The binder covers a largely helical surface of the Hpt domain-containing protein from Litoreibacter albidus. Acidic side chains lie among leucines along the helices, and the site extends onto a loop near the target's C terminus. The binder is an antibody Fv, with VH and VL each numbered sequentially along the chain shown. All structures and outcomes here are computed predictions, and none has been tested by experiment.

Target sequence: MTQTSAVQIGLERIKLRFLSQLDDKLDLLELQLDQLLIPQKRANAMRAIQAEAHKISGTAPVIGLPELGSVAATVDTAIAGLSASAMTESVTRRLQAQVELLLETGALAVQGMSPDQ

Starting design, the first baseline: VH: EVQLQESGPSLVKPSQTLSLTCSVTGVSITDYVWNWIRKFPGNKFEYMGYIDYDGFAQYNPSLKSRISFTRDTSKNQFYLKLNSVTTEDTATYYCAIMFKGIWGAGTTVTVSS VL: DVVMTQSPVSLPVSLGDQASISCRSSQSLQLGGGINNLHWFLQKPGQSPKLLIYKASNRFSGVPDRFSGSGSGTDFTFKISRVEAEDLGVYFCFQNKGRLFTFGGGTKLEIK

The two are predicted to dock like this:
């Protein structure tokens, strides 16, 4: 048949694998979000969140999830500019809100929500 | 056209396990996340959870001790088991793709002695 | 759990009337970027649920423009500009925060 069909099947397979892994990553992000509130665990939580956000930001746009990619990139960039030892309550709550947006955007993606379908 | 059809017993005795099947045509069940929802008498819906396209499940915490989802990709079916049922589990059970607007017709299950 | 409260429980109308249904949530459903994670469906008698509105204000494919949704945060409204006979049934709001869906108690739209 056509090479376009083979390429489309390959991209769809990559997207489905990503979405399966994303569902697992949401569980990890929820755990790490809770640990941001604990000062002695905050540095590890920030690194773990940033690692996941970085991976999502690199992959999601390519497979047709640009909003998810953008939200993830925002989290990645926000953490890159922060130090866990200098986190105030207001900075922590702001990061928390950004991670919550990533979680909820990811949950919609897992459920297959698309306005244009 | 994607179609969903729930099937299973219409009557189950208390303390038994309710087993339901959702049969899917028009797409592979590996292409979407598949949801179970039930509607109690009186128009009260309760979300039960979903099974993802790799076969991993997420459950409503209120049901987590009693519920499991599995699937058979070769039959293009996914399954609900609800253990230790009581009369409070009497409901119409639906399978659905929530944001495609595609629900099965529902199957009514009565739990009675 | 996010509790969803719908009003009214029953909404008698005449054909051609405007209908308005309220949905309130116990927690904010607003995400960043102004997105509200609140949705509406209709269940007609003897039929399966039909999605109407998603993300508070977006009509699902094939839904007539007489249906609309609005609101943000914790307070949302669904409207039908001119009720037709095929619109009768029970309307529900629902949300999916934390991958757990919860539903309003429903509003029955019926002819006076």
């Amino acid at each position: 048949m056509t090479q376009t069909s083979a390429v489309q099947i390959g991209l769809e397979r990559i997207k489905l694998r990503f979405l399966s892994q994303l569902d697992d990553k949401l569980d990890l992000l929820e755990l790490q979000l809770d640990q941001l509130l604990i000062p002695q665990k905050r540095a590890n939580a920030m690194r773990a969140i940033q690692a996941e956000a970085h991976k999502i930001s690199g992959t999601a746009p390519v497979i047709g999830l640009p909003e998810l990619g953008s939200v993830a990139a925002t989290v990645d960039t926000a953490i890159a500019g922060l130090s866990a030892s200098a986190m105030t309550e207001s900075v922590t709550r702001r990061l928390q809100a950004q991670v919550e947006l990533l979680l909820e955007t990811g949950a919609l993606a897992v459920q297959g929500m698309s306005p244009d379908q | 056209e994607v179609q969903l059809q729930e099937s299973g017993p219409s009557l189950v005795k208390p303390s038994q396990t309710l087993s339901l099947t959702c049969s899917v045509t028009g797409v592979s069940i590996t292409d979407y996340v598949w949801n179970w929802i039930r509607k109690f008498p009186g128009n009260k819906f309760e979300y039960m959870g979903y099974i993802d396209y790799d076969g991993f499940a997420q459950y409503n915490p209120s049901l987590k001790s009693r519920i499991s989802f599995t699937r058979d990709t070769s039959k293009n079916q996914f399954y609900l088991k609800l253990n230790s049922v009581t009369t409070e589990d009497t409901a119409t059970y639906y399978c659905a793709i929530m944001f495609k607007g595609i629900w099965g017709a529902g199957t009514t299950v009565t739990v009675s002695s | 759990d996010v509790v969803m409260t719908q009003s009214p429980v029953s909404l008698p109308v005449s054909l051609g009337d405007q209908a308005s249904i309220s949905c309130r949530s116990s927690q904010s459903l607003q995400l960043g970027g102004g997105i509200n994670n609140l949705h509406w469906f209709l269940q007609k008698p003897g039929q399966s649920p039909k999605l109407l509105i998603y993300k508070a204000s977006n009509r699902f494919s094939g839904v007539p423009d007489r249906f609309s949704g609005s609101g943000s945060g914790t307070d949302f409204t669904f409207k039908i500009s001119r009720v037709e006979a095929e619109d009768l049934g029970v309307y529900f709001c629902f949300q999916n925060k934390g991958r757990l869906f919860t539903f309003g108690g429903g509003t029955k739209l019926e002819i006076k």

## Trial 1: VH F56K

Variant VH F56K gives a predicted gain in affinity. In CDR-H2, Phe56 has no consistent partner on the target, whereas Lys56 forms salt bridges with target Asp24 and Asp27. VL Asn37 and Lys97 also come to rest against target Leu108 and Glu104, respectively. The likely benefit is a positive charge where an idle ring stood beside an acidic patch. The mutation joins the baseline.

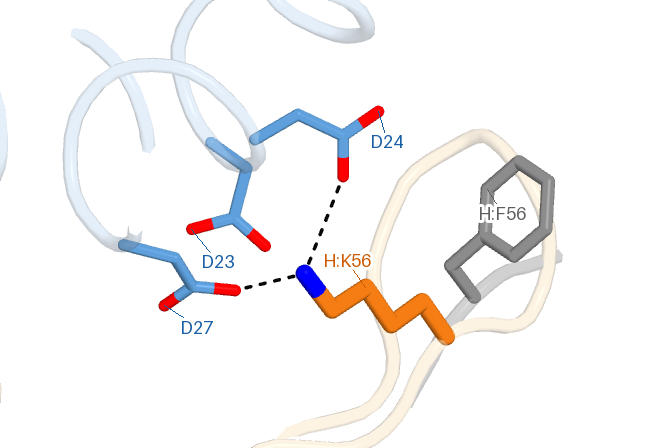
VH F56K, with the old side chain in gray, the new one in orange, and target Asp23, Asp24 and Asp27 in blue. Throughout, dashed lines are the polar contacts of just the one model drawn; the discussion ignores those that don't recur across predictions.

## Trial 2: VH Y53F

For the VH Y53F variant, modelled affinity declines. Tyr53, also in CDR-H2, lies against target Leu16, Leu19, Ser20 and Val110 and hydrogen-bonds to the Val110 backbone. Phenylalanine, lacking the hydroxyl, retains only the Leu19 and Ser20 contacts. The hydroxyl probably tethers the ring so that it spans both stretches of the target. Tyr53 stays.

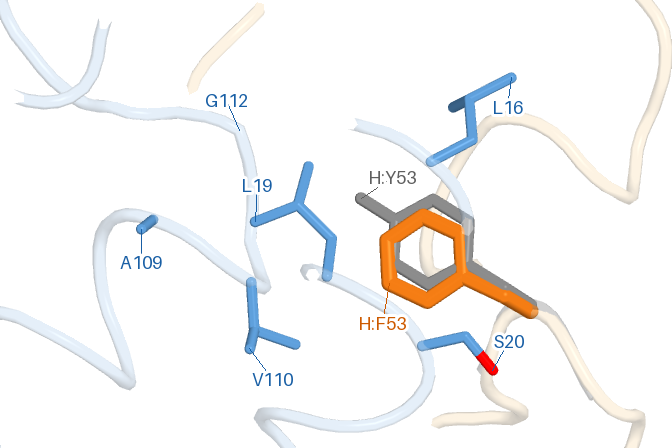
VH Y53F among target residues including Leu16, Leu19, Ser20 and Val110.

## Trial 3: VL R99W

The computed reading of VL R99W is a probable large loss in affinity. Arg99 in CDR-L3 forms salt bridges with target Asp23, Asp27 and Glu30, hydrogen-bonds to the Asp23 backbone, and rests on Leu26 and Ala107. With tryptophan, the Fv cannot be placed reliably on the target. A bulky, neutral ring seems a poor match for clustered carboxylates, and the baseline stands.

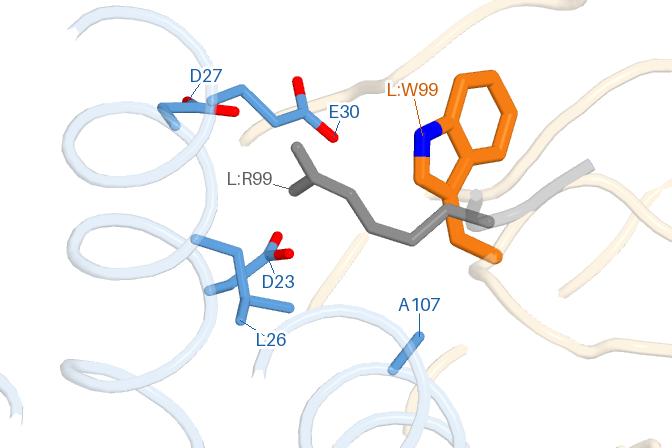
VL R99W laid onto the baseline's pose, beside target Asp23, Leu26, Asp27, Glu30 and Ala107.

## Trial 4: VL R99H

Variant VL R99H brings a large predicted loss in affinity. No dependable binding geometry emerges. Histidine is shorter than arginine and mostly uncharged at neutral pH, so it presumably cannot replace the salt bridges. Arg99 is retained.

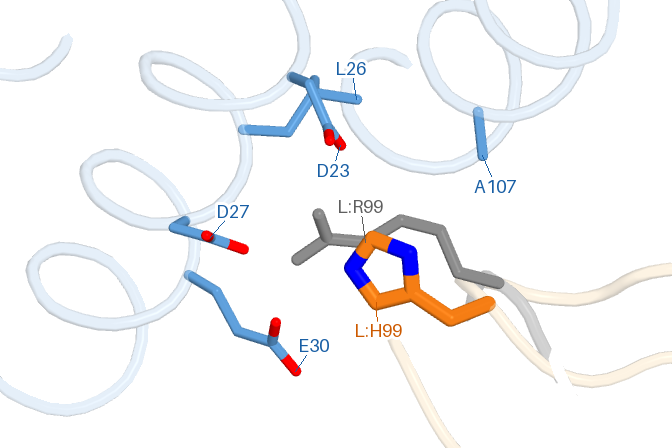
VL R99H with target Asp23, Leu26, Asp27, Glu30 and Ala107.

## Trial 5: VL F101N

For the VL F101N variant, predicted affinity falls sharply. The Phe101 ring in CDR-L3 sits against target Gln111; with asparagine, the arrangement of the complex becomes uncertain. Although glutamine is polar, its methylenes and flat amide can lie well against an aromatic face, which a small polar side chain may fail to mimic. The mutation is dropped.

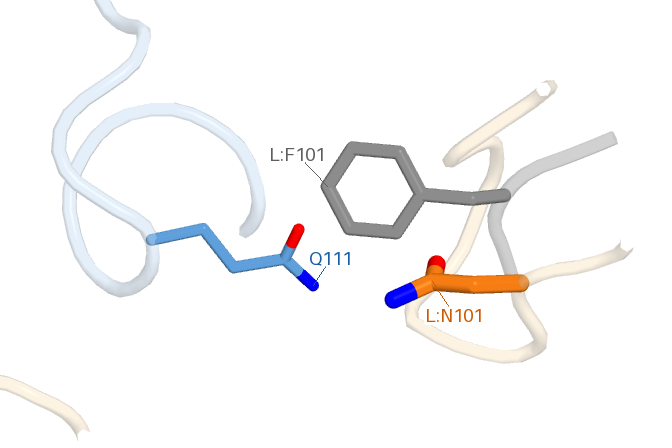
VL F101N beside target Gln111.

## Trial 6: VL F101G

VL F101G reads as a probable loss in computed affinity. Glycine keeps no regular contact with the target. VH Asn35 also loses its hydrogen bond to target Gln111, and VH Phe99 leaves target Leu108, suggesting that the ring helps organize its neighbours. The contacts do not explain why glycine costs less than asparagine. Phe101 remains.

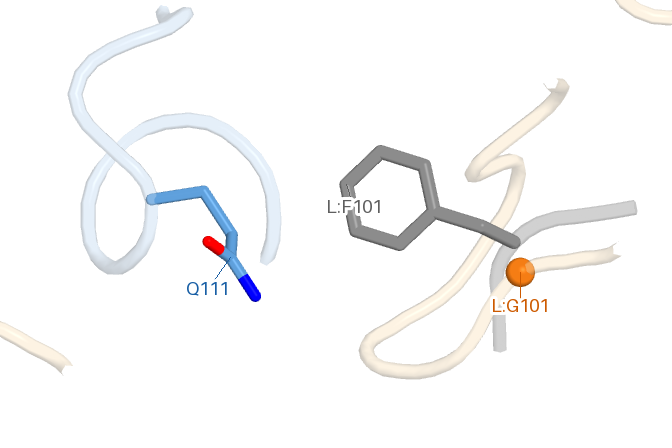
VL F101G and target Gln111.

## Trial 7: VL F101H

Variant VL F101H leads to a steep predicted loss in affinity. Histidine only grazes target Gln111, while VH Phe99 parts from target Leu108, and VL Tyr54 and Lys55 from target Met113. A ring alone appears insufficient; phenylalanine's size and nonpolar character probably matter. The baseline is unchanged.

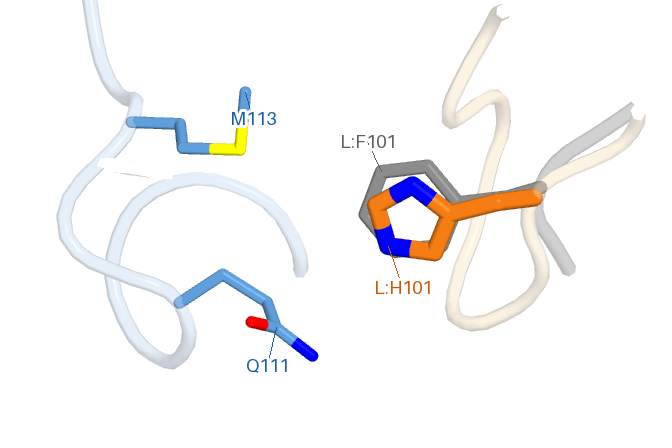
VL F101H with target Gln111 and Met113.

## Trial 8: VH N35A

For the VH N35A variant, expected affinity drops greatly. Asn35 in CDR-H1 hydrogen-bonds to target Gln111. Alanine's methyl group cannot do so, and the variant has no well-defined placement. The bond may help hold the Fv in register, and Asn35 is kept.

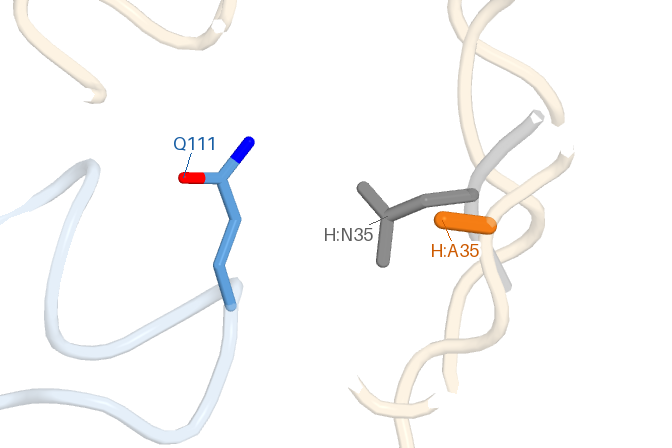
VH N35A beside target Gln111.

## Trial 9: VL R99F

The prediction for VL R99F is a probable severe loss in affinity. The complex is too uncertain for new contacts to be assigned. Phenylalanine could in principle cover target Leu26 and Ala107, but offers no charge to the acids that arginine engages. It is not adopted.

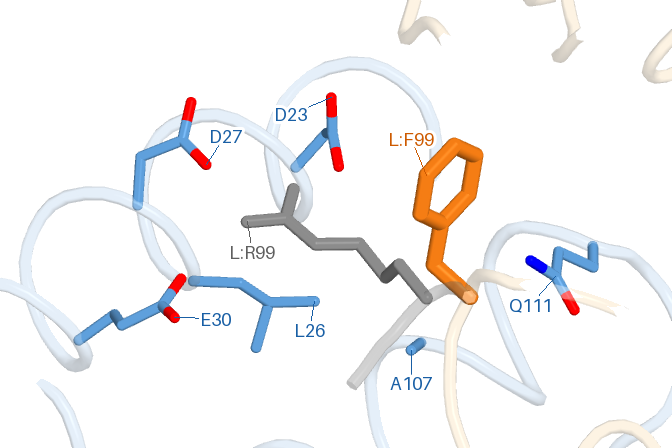
VL R99F among target residues including Asp23, Leu26, Asp27, Glu30 and Ala107.

## Trial 10: VL R99S

Variant VL R99S yields a large predicted loss in affinity. Again, no trustworthy placement results. Since small, polar serine fares as poorly as the rings, crowding alone is an unlikely explanation; missing charge and reach fit better. Arg99 stays in the baseline.

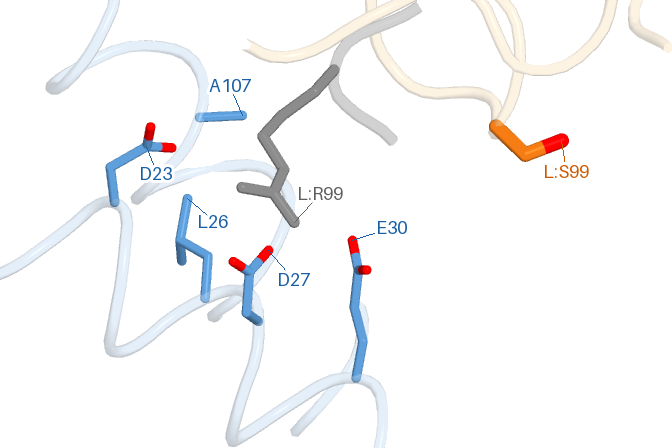
VL R99S superimposed on the baseline's pose, with target Asp23, Leu26, Asp27, Glu30 and Ala107.

## Trial 11: VH Q58R

For the VH Q58R variant, modelled affinity improves. Gln58 in CDR-H2 hydrogen-bonds to target Asp27, and arginine makes this a salt bridge. VH Lys56 gives up its own bridge to Asp27, while VL Asn96 gains a hydrogen bond to the backbone of target Ala107. Despite the exchange of partners, extra positive charge appears to suit the acidic patch. The new baseline carries Q58R alongside F56K.

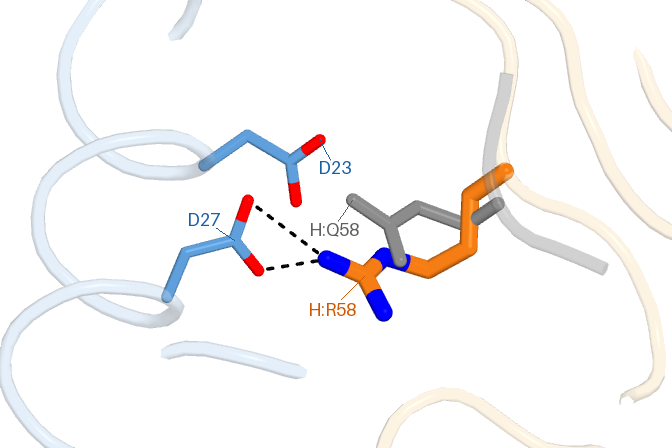
VH Q58R with target Asp23 and Asp27.

## Trial 12: VL R99K

VL R99K reads as a probable large loss in predicted affinity. Lysine preserves the salt bridges to target Asp23 and Asp27, the Asp23 backbone bond and the Leu26 contact, but misses Glu30 and Ala107. VH Phe99 separates from target Leu108 and Gln111, and VL Asn96 loses its bond to Ala107. New contacts, including a bridge from VH Arg58 to target Asp24, evidently do not compensate. Beyond charge, the position seems to need arginine's length and broad guanidinium group. The baseline holds.

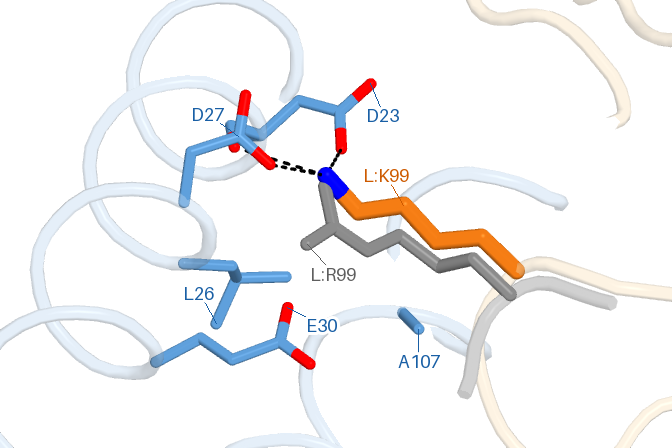
VL R99K beside target Asp23, Leu26, Asp27, Glu30 and Ala107.

## Trial 13: VL N37Y

Variant VL N37Y gives a predicted loss in affinity. Both side chains at this CDR-L1 position touch target Leu108. Some contacts appear, such as VL Leu31 with target Leu108, but VH Phe99 loses target Leu108 and Gln111, and VH Asn35 no longer bonds to Gln111. The larger ring plausibly disturbs the fit of VH there. Asn37 is retained.

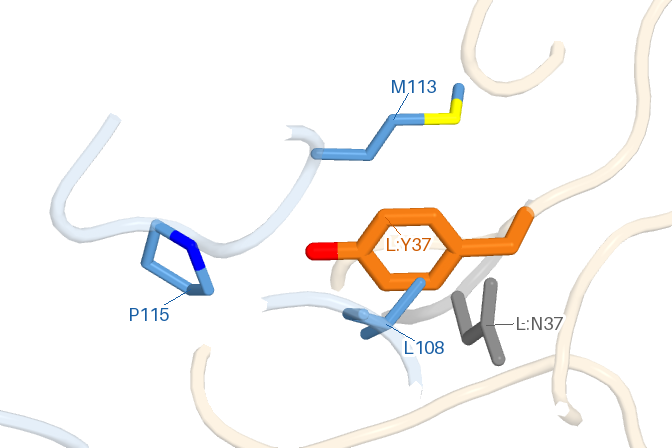
VL N37Y with target Leu108, Met113 and Pro115.

## Trial 14: VL Y54R

For the VL Y54R variant, computed affinity holds roughly steady. Either residue at this framework position lies against target Met113. VL Lys55 gains a hydrogen bond to the backbone of target Pro115, while bonds from VH Asp54 to target Ser20 and VL Asn96 to target Ala107 disappear. These shifts may cancel, and the added charge finds no acidic partner. The baseline keeps Tyr54.

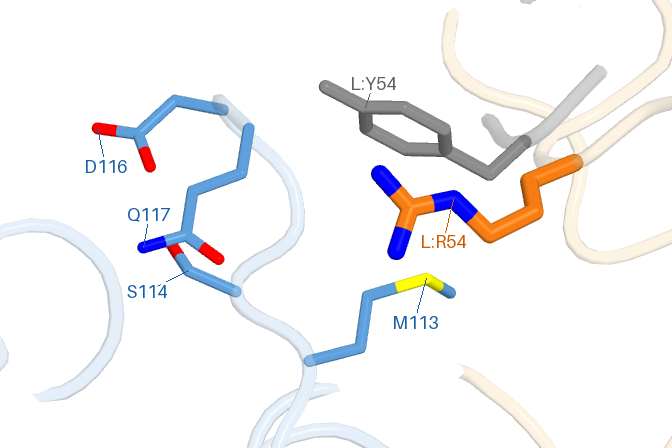
VL Y54R beside target Met113, Ser114, Asp116 and Gln117.

## Trial 15: VL G32L

The modelled verdict on VL G32L is a probable gain in affinity. Gly32 in CDR-L1 merely brushes target Leu101, whereas leucine settles against target Ala97 and Gln98. Target Glu100 gains contact with VL Leu31 and a salt bridge with VL Lys97, although the hydrogen bonds from VH Asp54 and VL Asn96 are lost. Covering more of the helix likely outweighs those losses, and the mutation is kept.

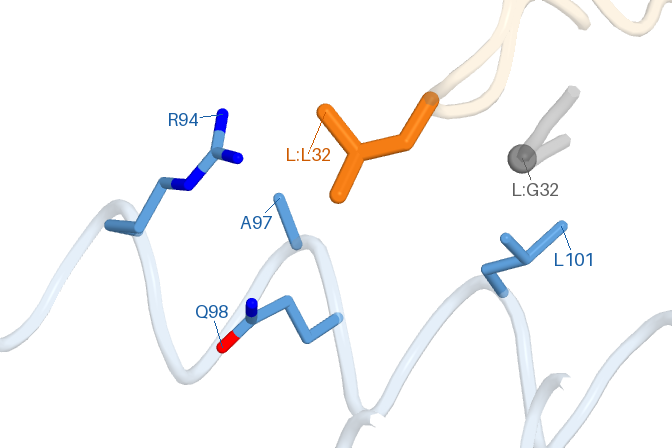
VL G32L, with the old binder laid onto the new pose, near target Arg94, Ala97, Gln98 and Leu101.

## The resulting design and the target's preferences

The best design combines VH F56K, VH Q58R and VL G32L, and is predicted to bind far better than the start.

Final design: VH: EVQLQESGPSLVKPSQTLSLTCSVTGVSITDYVWNWIRKFPGNKFEYMGYIDYDGKARYNPSLKSRISFTRDTSKNQFYLKLNSVTTEDTATYYCAIMFKGIWGAGTTVTVSS VL: DVVMTQSPVSLPVSLGDQASISCRSSQSLQLLGGINNLHWFLQKPGQSPKLLIYKASNRFSGVPDRFSGSGSGTDFTFKISRVEAEDLGVYFCFQNKGRLFTFGGGTKLEIK

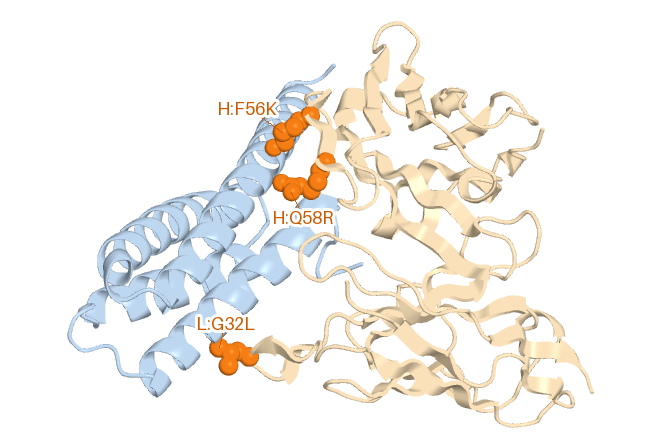
The whole final complex, with the target pale blue, the binder pale orange, and side chains that differ from the start as orange spheres.

The predictions favor positive side chains facing the target's acidic run of Asp23, Asp24, Asp27 and Glu30: arginine at VL 99, supported by lysine at VH 56 and arginine at VH 58. Around target Gln111, they favor a hydrogen-bonding asparagine at VH 35 and a nonpolar phenylalanine at VL 101. Toward the edges, they prefer tyrosine with its hydroxyl at VH 53 and leucine over glycine at VL 32, while VL 54 accepts tyrosine or arginine.

They disfavor every replacement tried for VL Arg99, even lysine, along with smaller or more polar residues at VL 101 and alanine at VH 35. Tyrosine at VL 37 is also best avoided; like several other variants with weaker predicted binding, it comes with VH Phe99 losing its hold on target Leu108.